# Designing an antibody Fv against a Bifidobacterium AcrR family regulator

The target is a transcriptional regulator of the AcrR family from Bifidobacterium. Its site is mostly helical, with hydrophobic side chains set among polar and charged ones.

Target sequence: MDDQQLDALHKIRVILRYSLTDAGHAKVTRAVEPSLDDPMTFSANMRFWREQLPQMWLQLIDEGAADGSIVTQYPREASQLLALLLNYWLLPHFYPASKAECRHRVQCLATMMEAIGVPLFDDELVELMVNSAIVACESDK

Starting antibody Fv: VH: QVKLQQSGAEFVKAGASVKLSCKTSGYTRTNYYIHWVKQSPGQGLEWIGEIGPDNGYTNYNQKFKGKATLTVDKSSSTAYMHLNSLTSEDSAVYYCTSKPITFNSWGQGTTVTVSS VL: DIELTQSPLSLPVSLGDQASISCTSSQSLSVTRFFGFLHWYLQKPGQSPKLLIYTAILRASGVPDRFSGSGSGTDFTLKISRVEAADLGIYFCSQGQGSPPTFGGGTKLEIK

A model of the two together, with the target as the first chain:
Amino acid sequence: MDDQQLDALHKIRVILRYSLTDAGHAKVTRAVEPSLDDPMTFSANMRFWREQLPQMWLQLIDEGAADGSIVTQYPREASQLLALLLNYWLLPHFYPASKAECRHRVQCLATMMEAIGVPLFDDELVELMVNSAIVACESDK
Amino acid sequence: QVKLQQSGAEFVKAGASVKLSCKTSGYTRTNYYIHWVKQSPGQGLEWIGEIGPDNGYTNYNQKFKGKATLTVDKSSSTAYMHLNSLTSEDSAVYYCTSKPITFNSWGQGTTVTVSS
Amino acid sequence: DIELTQSPLSLPVSLGDQASISCTSSQSLSVTRFFGFLHWYLQKPGQSPKLLIYTAILRASGVPDRFSGSGSGTDFTLKISRVEAADLGIYFCSQGQGSPPTFGGGTKLEIK
């Protein structure tokens, strides 16, 4: 009855959970990791994170404004930061980190997004991000 | 919520040009790109290009560079596609679409028929 | 260009059947940390395409739950759990990750 349509906040969470837990996606992500510093690959990824991915987030954030699940004065900025920070800043390939440091960064992102009205990162999603097989925060000491 | 209204059918001779329009309504807050797609009889869908309604930034499928030119008039919330030097290969239905993720945001299509 | 190959090209069904349509990409549609853009559309005769599924797994507004999408990387699937007459038409997958965006060649869902 209510499970046919999620509100937009939960749609964003579904996308992120699927990306973090899908074994096929994890396999592809590991296979491309050695290529991330290749100038052509990096340029293509940055273009996608700058131009295409924020448009998808913005559509969902605007949907959330309409359904009341996301209330923000910064819908464009939230969409851009989410695309950049999730794919670049939180990837230990680009910003090496221990597992504890990864947790701190994810908690920081969660706090920042909540502060601007996009309370996307619940406790479950934070733990999935930190423990993701896709992003190896391997320096657990 | 976002609606795309396209201009009417075009019946033109080979060698002529045509300018198709796509007016958006409900576009008050979002800067979704407007995309153009060609559907020929017996062929699938082909992406032509996109234009940003706020910044005029364009990106074209290489196949359509020189054939199609995209513009936007912000004051009327209308995107345009100019097709030049028409041939029978350009006879098709042309759609505009806003990035279609959260809305059923395809225009109704504009049929262009090019006669020899 | 990223090619999308749909299978089958024609899918004859009886009403009430399950249907499964595949879309295979010539390049991975996954990006690091984030799932890429693979979408599904239905085009009925005389109509414009209508979005069914976006980002591989999310149903568009008003799309019944008998439609579901799955997949990642290069292999994606659209399933219809119980085909109704309103579901007949041509299904297209599309990707917006690479430049240019591309569409699959279509799968015609039709009555046996």

Residues are numbered sequentially along each chain, not by an antibody scheme. At the start, the heavy-chain loops lie along target Gln55, Met56, Gln59 and Asp62. The light chain covers the stretch from target Lys11 to Val28 and also reaches target Phe48 and Met56.

All structures are models, and whether a mutation strengthens, weakens or maintains binding is predicted rather than measured. Each variant is made from, and compared with, the best design so far, called the template.

Variant 1. Light-chain Phe37 to Gln, in CDR-L1, scores below the template. The phenyl ring sits among target Phe48, Gln52, Leu53 and Met56, whereas glutamine keeps only Phe48. Light-chain hydrogen bonds to target Ser19 and His25 also disappear. A polar amide is probably a poor substitute for a ring in this largely hydrophobic patch.

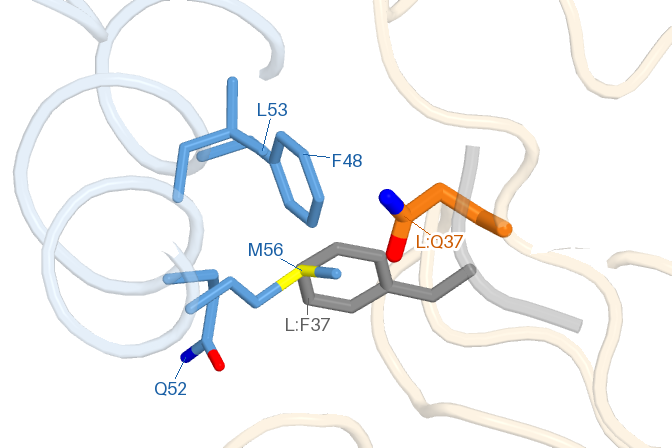
Light-chain Phe37 to Gln beside target Phe48, Gln52, Leu53 and Met56, with the old side chain gray, the new one orange and target residues blue. Dashes in these pictures mark polar contacts in a single prediction; the description keeps to bonds found in a majority of the models.

Variant 2. Heavy-chain Pro100 to Asp with light-chain Val31 to Thr scores below the template. In CDR-H3, aspartate only grazes target Gln59, as proline does. In CDR-L1, threonine brushes target Val32, Asn45, Trp49 and Asn87, where valine has no lasting contact. Heavy-chain Tyr32 loses its contact with target Gln59 and its hydrogen bond to Asp62, which may be the cost, though neither mutation can be singled out.

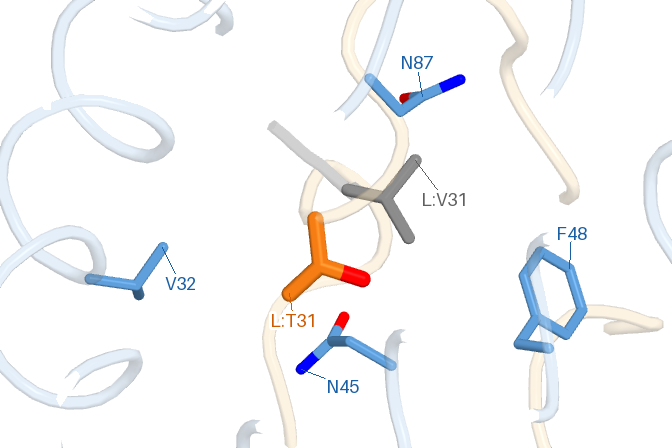
Light-chain Val31 to Thr, with target Val32, Asn45, Phe48 and Asn87.

Variant 3. Changing light-chain Leu58 to Phe, in CDR-L2, gives a design that scores below the template. Leucine rests against target Lys11, Val14 and Ile15, and phenylalanine gives up Lys11. Contacts shift elsewhere too, including the loss of hydrogen bonds to target Ser19 and His25. A branched side chain may fit this helix surface better than a flat ring.

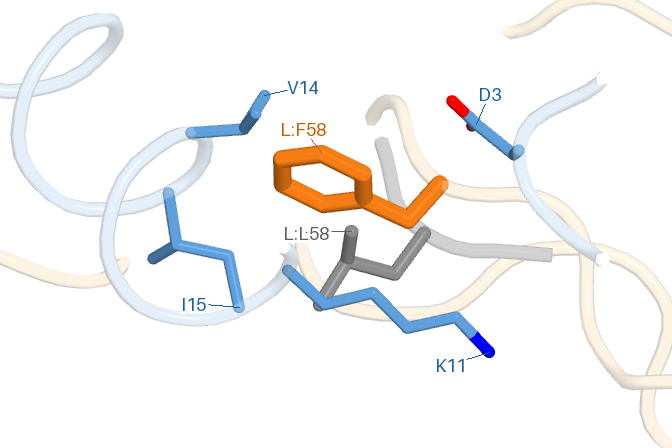
Light-chain Leu58 to Phe, with target Lys11, Val14 and Ile15.

Variant 4. Together, light-chain Phe37 to Tyr and Ile57 to Leu score below the template. Leucine preserves the CDR-L2 contact with target Tyr18, but tyrosine holds none of phenylalanine's contacts with target Phe48, Gln52, Leu53 and Met56. The added hydroxyl may be hard to bury there. That would agree with variant 1, although the paired mutations leave the cause uncertain.

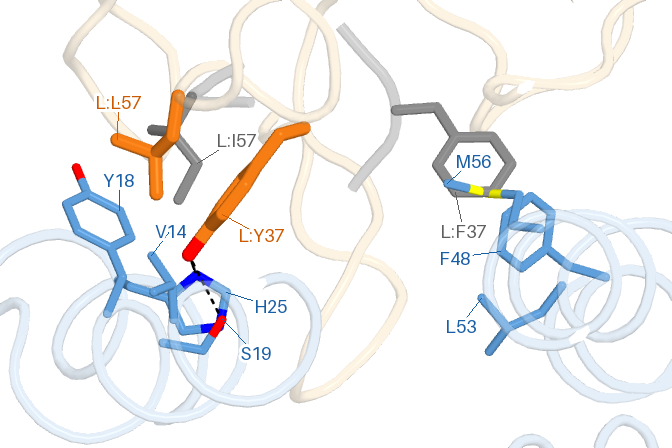
Light-chain Phe37 to Tyr and Ile57 to Leu, with target Tyr18, Phe48, Leu53 and Met56.

Variant 5. With light-chain Ser28 to Tyr and Arg59 to Lys, the design scores below the template. Tyrosine turns a glancing CDR-L1 contact with target Val28 into a full one, while lysine in CDR-L2, like arginine, only skims target Lys11. Hydrogen bonds to target Ser19 and His25 are lost, perhaps outweighing the added packing.

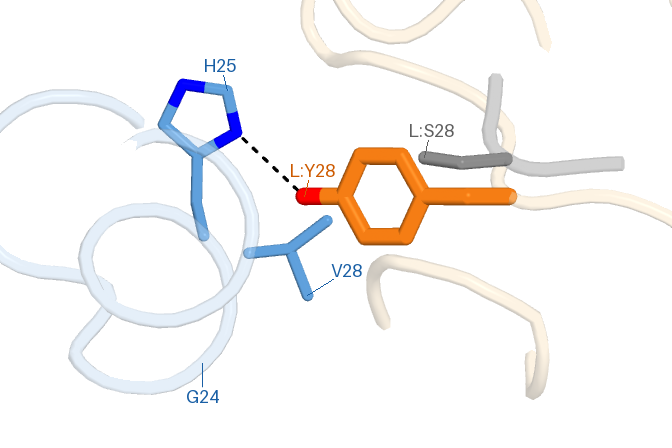
Light-chain Ser28 to Tyr, with target Gly24, His25 and Val28.

Variant 6. Heavy-chain Thr102 to Trp, in CDR-H3, scores above the template. Threonine meets only target Gln59. Tryptophan spreads across target Met56, Gln59 and Leu60, and its backbone hydrogen-bonds to Gln59. The broad indole probably buries more of this helix's nonpolar surface. Light-chain Tyr54 also gains a hydrogen bond to target Glu63, although heavy-chain Tyr32 loses its bond to target Asp62. This variant becomes the template.

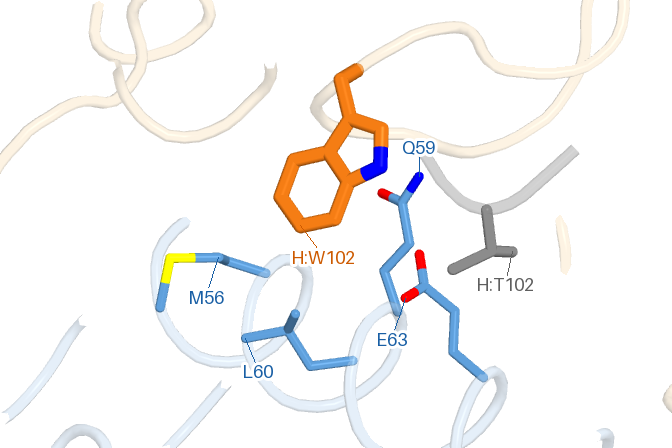
Heavy-chain Thr102 to Trp, with the old binder laid onto the new pose beside target Met56, Gln59, Leu60 and Glu63.

Variant 7. In CDR-H1, heavy-chain Arg29 to Tyr scores above the template. Arginine forms a salt bridge with target Asp62, while tyrosine has no persistent partner in this model. Heavy-chain Pro100 settles against target Gln59, but the contacts do not readily explain the gain. The mutation is carried forward.

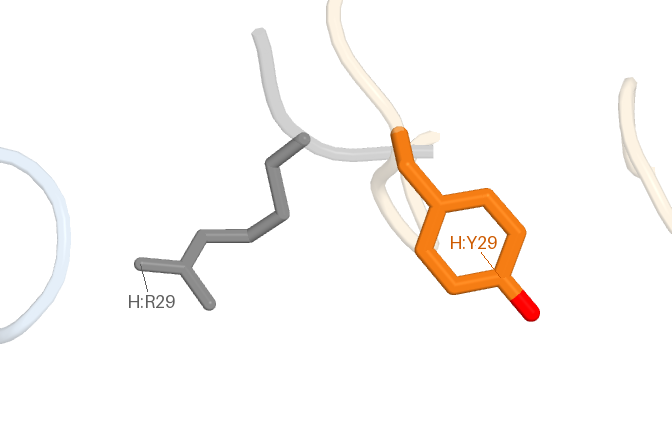
Heavy-chain Arg29 to Tyr, with the old binder laid onto the new pose and no target residue near enough to draw.

Variant 8. Light-chain Ser30 to Val, in CDR-L1, scores below the template. Valine presses against target His25 and Val28, which serine hardly reaches. Further along the loop, however, light-chain Arg33 loses its hydrogen bonds to target Asn87 and Ile134. In this template, the local gain may come at the expense of the rest of the loop.

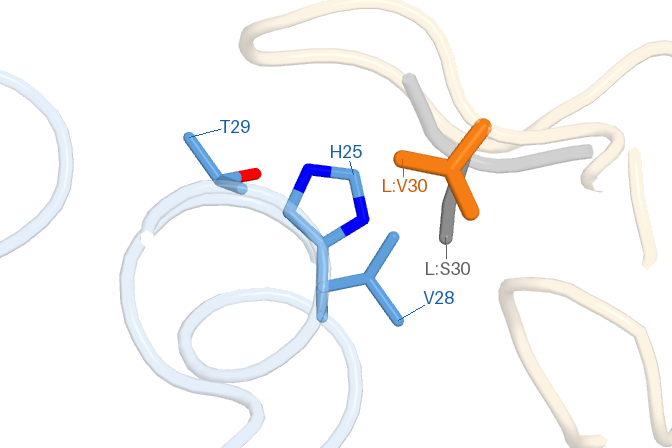
Light-chain Ser30 to Val, with target His25, Val28 and Thr29.

Variant 9. The pairing of light-chain Phe35 to Leu and Leu58 to Tyr scores far below the template. Beforehand, Phe35 in CDR-L1 lies against target Tyr18 and His25 with a backbone hydrogen bond to Ser19, and light-chain Leu58 covers target Lys11, Val14 and Ile15. The variant cannot be placed reliably on the target, so there are no new contacts to interpret and the blame cannot be divided.

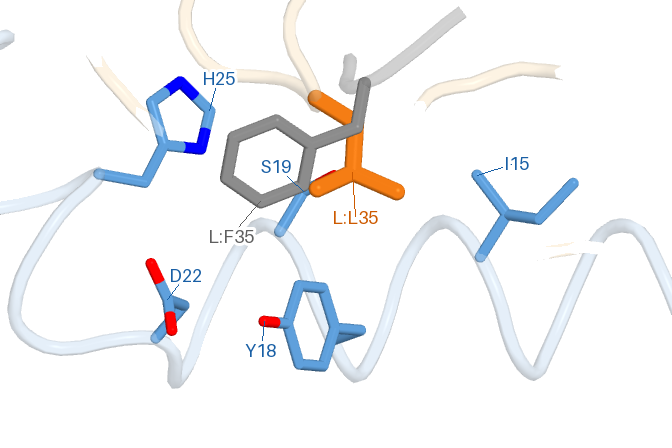
Light-chain Phe35 to Leu, with target Tyr18, Ser19, Asp22 and His25.

Variant 10. Heavy-chain Ile101 to Phe, in CDR-H3, scores far below the template. The ring keeps isoleucine's contacts with target Gln55 and Met56 and adds Phe48 and Gln52. However, the backbone hydrogen bond to target Gln59 goes, as does the bond from light-chain Tyr54 to target Lys11. Extra packing apparently cannot make up for the lost anchoring.

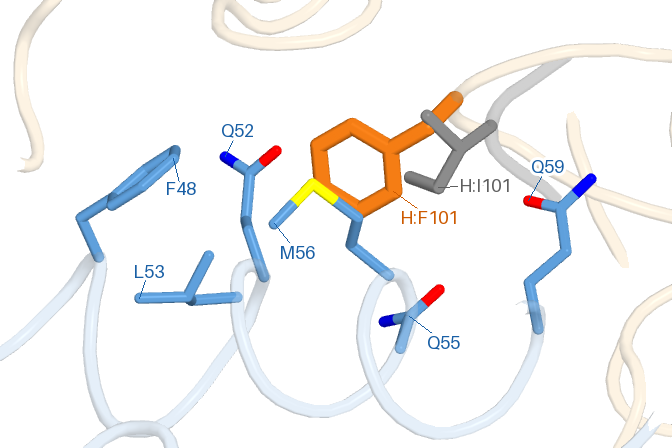
Heavy-chain Ile101 to Phe, with target Phe48, Gln52, Gln55, Met56 and Gln59.

Variant 11. Combining heavy-chain Pro100 to Arg with Ile101 to Phe gives a design that scores above the template. Arginine retains proline's contacts with target Gln55 and Gln59, reaches target Leu58, and forms a salt bridge with Asp62. Phenylalanine again meets target Phe48, Gln52 and Met56, and now both mutated residues hydrogen-bond to target Gln59 through their backbones. Only the arginine differs from variant 10, so it accounts for the recovery, perhaps through its charge or by freeing the loop from proline's rigid ring. Both mutations enter the template.

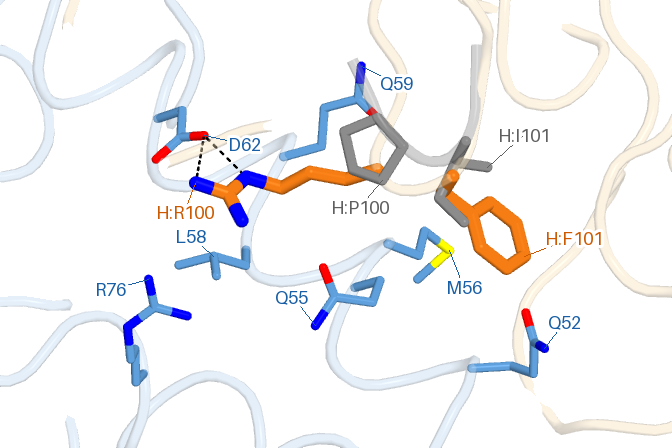
Heavy-chain Pro100 to Arg and Ile101 to Phe, with target Gln52, Met56, Leu58, Gln59 and Asp62.

Variant 12. Changing heavy-chain Phe101 to Leu leaves the design scoring far below the template. Leucine still touches target Gln52 and Met56 but misses Phe48. Heavy-chain positions 100 and 101 both lose their backbone hydrogen bonds to target Gln59, and heavy-chain Tyr32 loses its bond to target Asp62. As in variant 10, the drop may reflect a poorly seated loop.

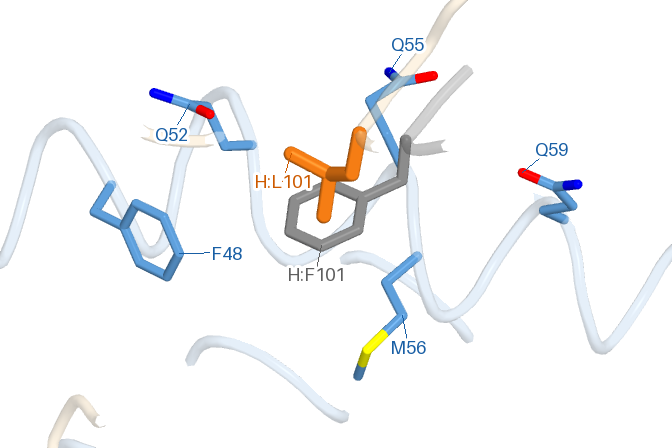
Heavy-chain Phe101 to Leu, with target Phe48, Gln52, Met56 and Gln59.

Variant 13. Light-chain Ser30 to Val, made in the current template, scores about level with it. Valine again firms up serine's faint contacts with target His25 and Val28, while light-chain Tyr54 loses its hydrogen bond to target Lys11. Unlike in variant 8, light-chain Arg33 gives up nothing, which may explain the milder outcome. Serine stays.

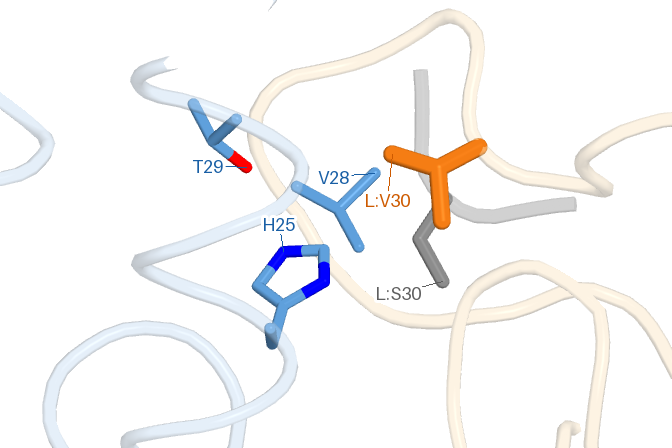
Light-chain Ser30 to Val beside target His25, Val28 and Thr29.

Variant 14. Heavy-chain Asn104 to Leu with light-chain Phe35 to Gln scores above the template. In CDR-H3, leucine only brushes target Gln59, as asparagine does. Glutamine keeps phenylalanine's contacts with target Tyr18, Ser19 and His25, including the backbone hydrogen bond, and adds Asp22. An amide plausibly suits this polar patch. Nearby, light-chain Val31 gains a backbone hydrogen bond to target His25, while heavy-chain Arg100 loses its own to target Gln59. Neither mutation is tested alone, and both are carried forward.

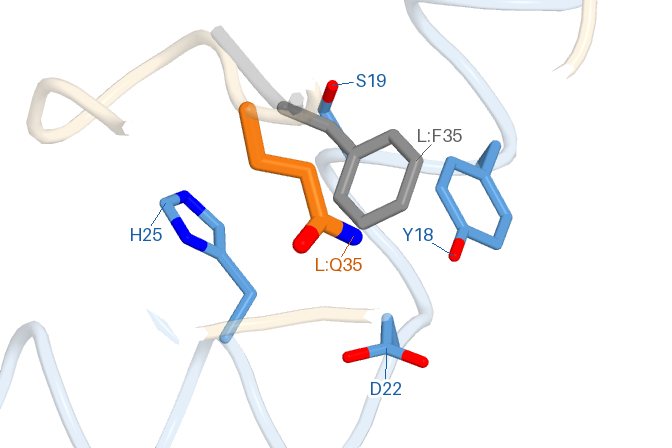
Light-chain Phe35 to Gln, with target Tyr18, Ser19, Asp22 and His25.

Variant 15. With light-chain Ser28 to Leu, the design scores about the same as the template. Leucine leans on target Val28, which serine scarcely meets, and light-chain Gln35 trades packing against target Asp22 for a hydrogen bond to it. Covering target Val28 again seems to bring little benefit, and the template is unchanged.

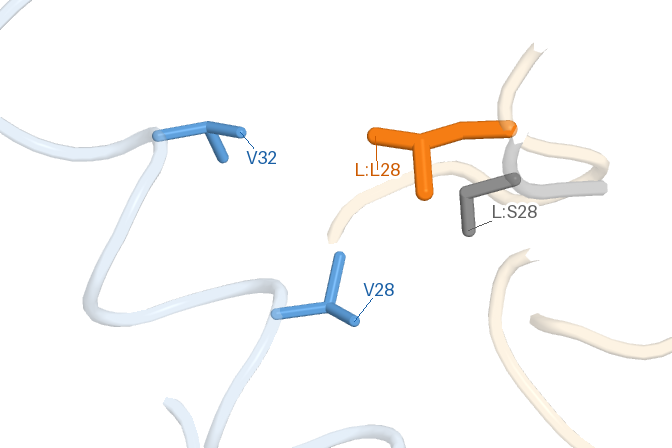
Light-chain Ser28 to Leu, with target Val28 and Val32.

Variant 16. Heavy-chain Trp102 to Asn scores far below the template. Tryptophan lies across target Gln59 and Leu60 with a backbone hydrogen bond to Gln59, whereas asparagine keeps only a faint touch on Gln59. Neighbouring heavy-chain Phe101 also comes away from target Phe48 and Gln52. Together with variant 6, this suggests that the large ring both covers the helix and helps position the loop.

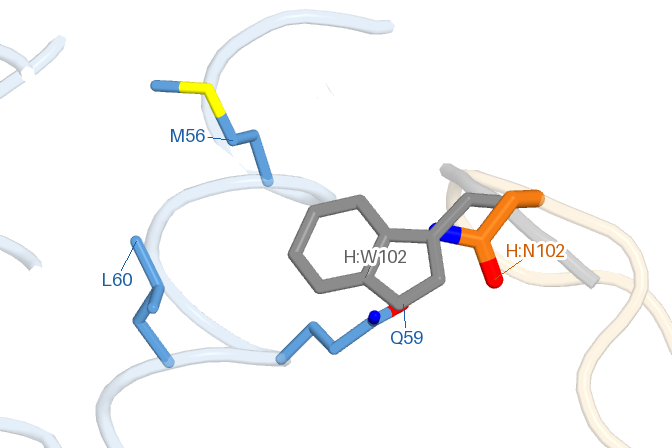
Heavy-chain Trp102 to Asn, with target Met56, Gln59 and Leu60.

The best design is variant 14, which scores far above the start and has a confidently predicted interface. It carries heavy-chain Arg29 to Tyr, Pro100 to Arg, Ile101 to Phe, Thr102 to Trp and Asn104 to Leu, plus light-chain Phe35 to Gln.

Final sequence: VH: QVKLQQSGAEFVKAGASVKLSCKTSGYTYTNYYIHWVKQSPGQGLEWIGEIGPDNGYTNYNQKFKGKATLTVDKSSSTAYMHLNSLTSEDSAVYYCTSKRFWFLSWGQGTTVTVSS VL: DIELTQSPLSLPVSLGDQASISCTSSQSLSVTRFQGFLHWYLQKPGQSPKLLIYTAILRASGVPDRFSGSGSGTDFTLKISRVEAADLGIYFCSQGQGSPPTFGGGTKLEIK

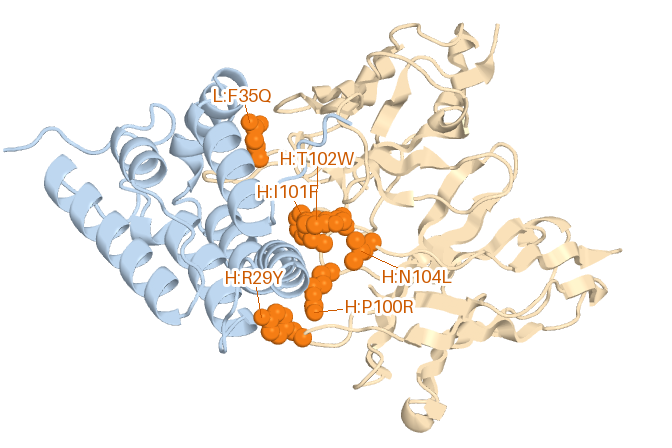
The whole final complex, with the target pale blue, the binder pale orange and side chains that differ from the start as orange spheres.

The predictions favor a CDR-H3 held to target Gln59 by backbone hydrogen bonds. Heavy-chain Arg100 pairs with target Asp62, heavy-chain Phe101 reaches target Phe48 and Met56, and heavy-chain Trp102 covers target Gln59 and Leu60. In this loop, phenylalanine at 101 is favored with arginine at 100 but not with proline. Heavy-chain Tyr29 is also preferred and meets target Ala65 and Pro75 in the final model, though the reason for its benefit is unclear.

On the light chain, the predictions favor nonpolar Phe37 against target Phe48 and Met56, and aliphatic Leu58 against target Lys11 and Ile15. Polar light-chain Gln35 fits beside target Ser19 and Asp22, at least in company with heavy-chain Leu104. The predictions argue against polar groups at light-chain 37, aromatic rings at light-chain 58, and smaller replacements for heavy-chain Phe101 or Trp102. Extra bulk at light-chain 28 or 30 adds contact without improving predicted binding.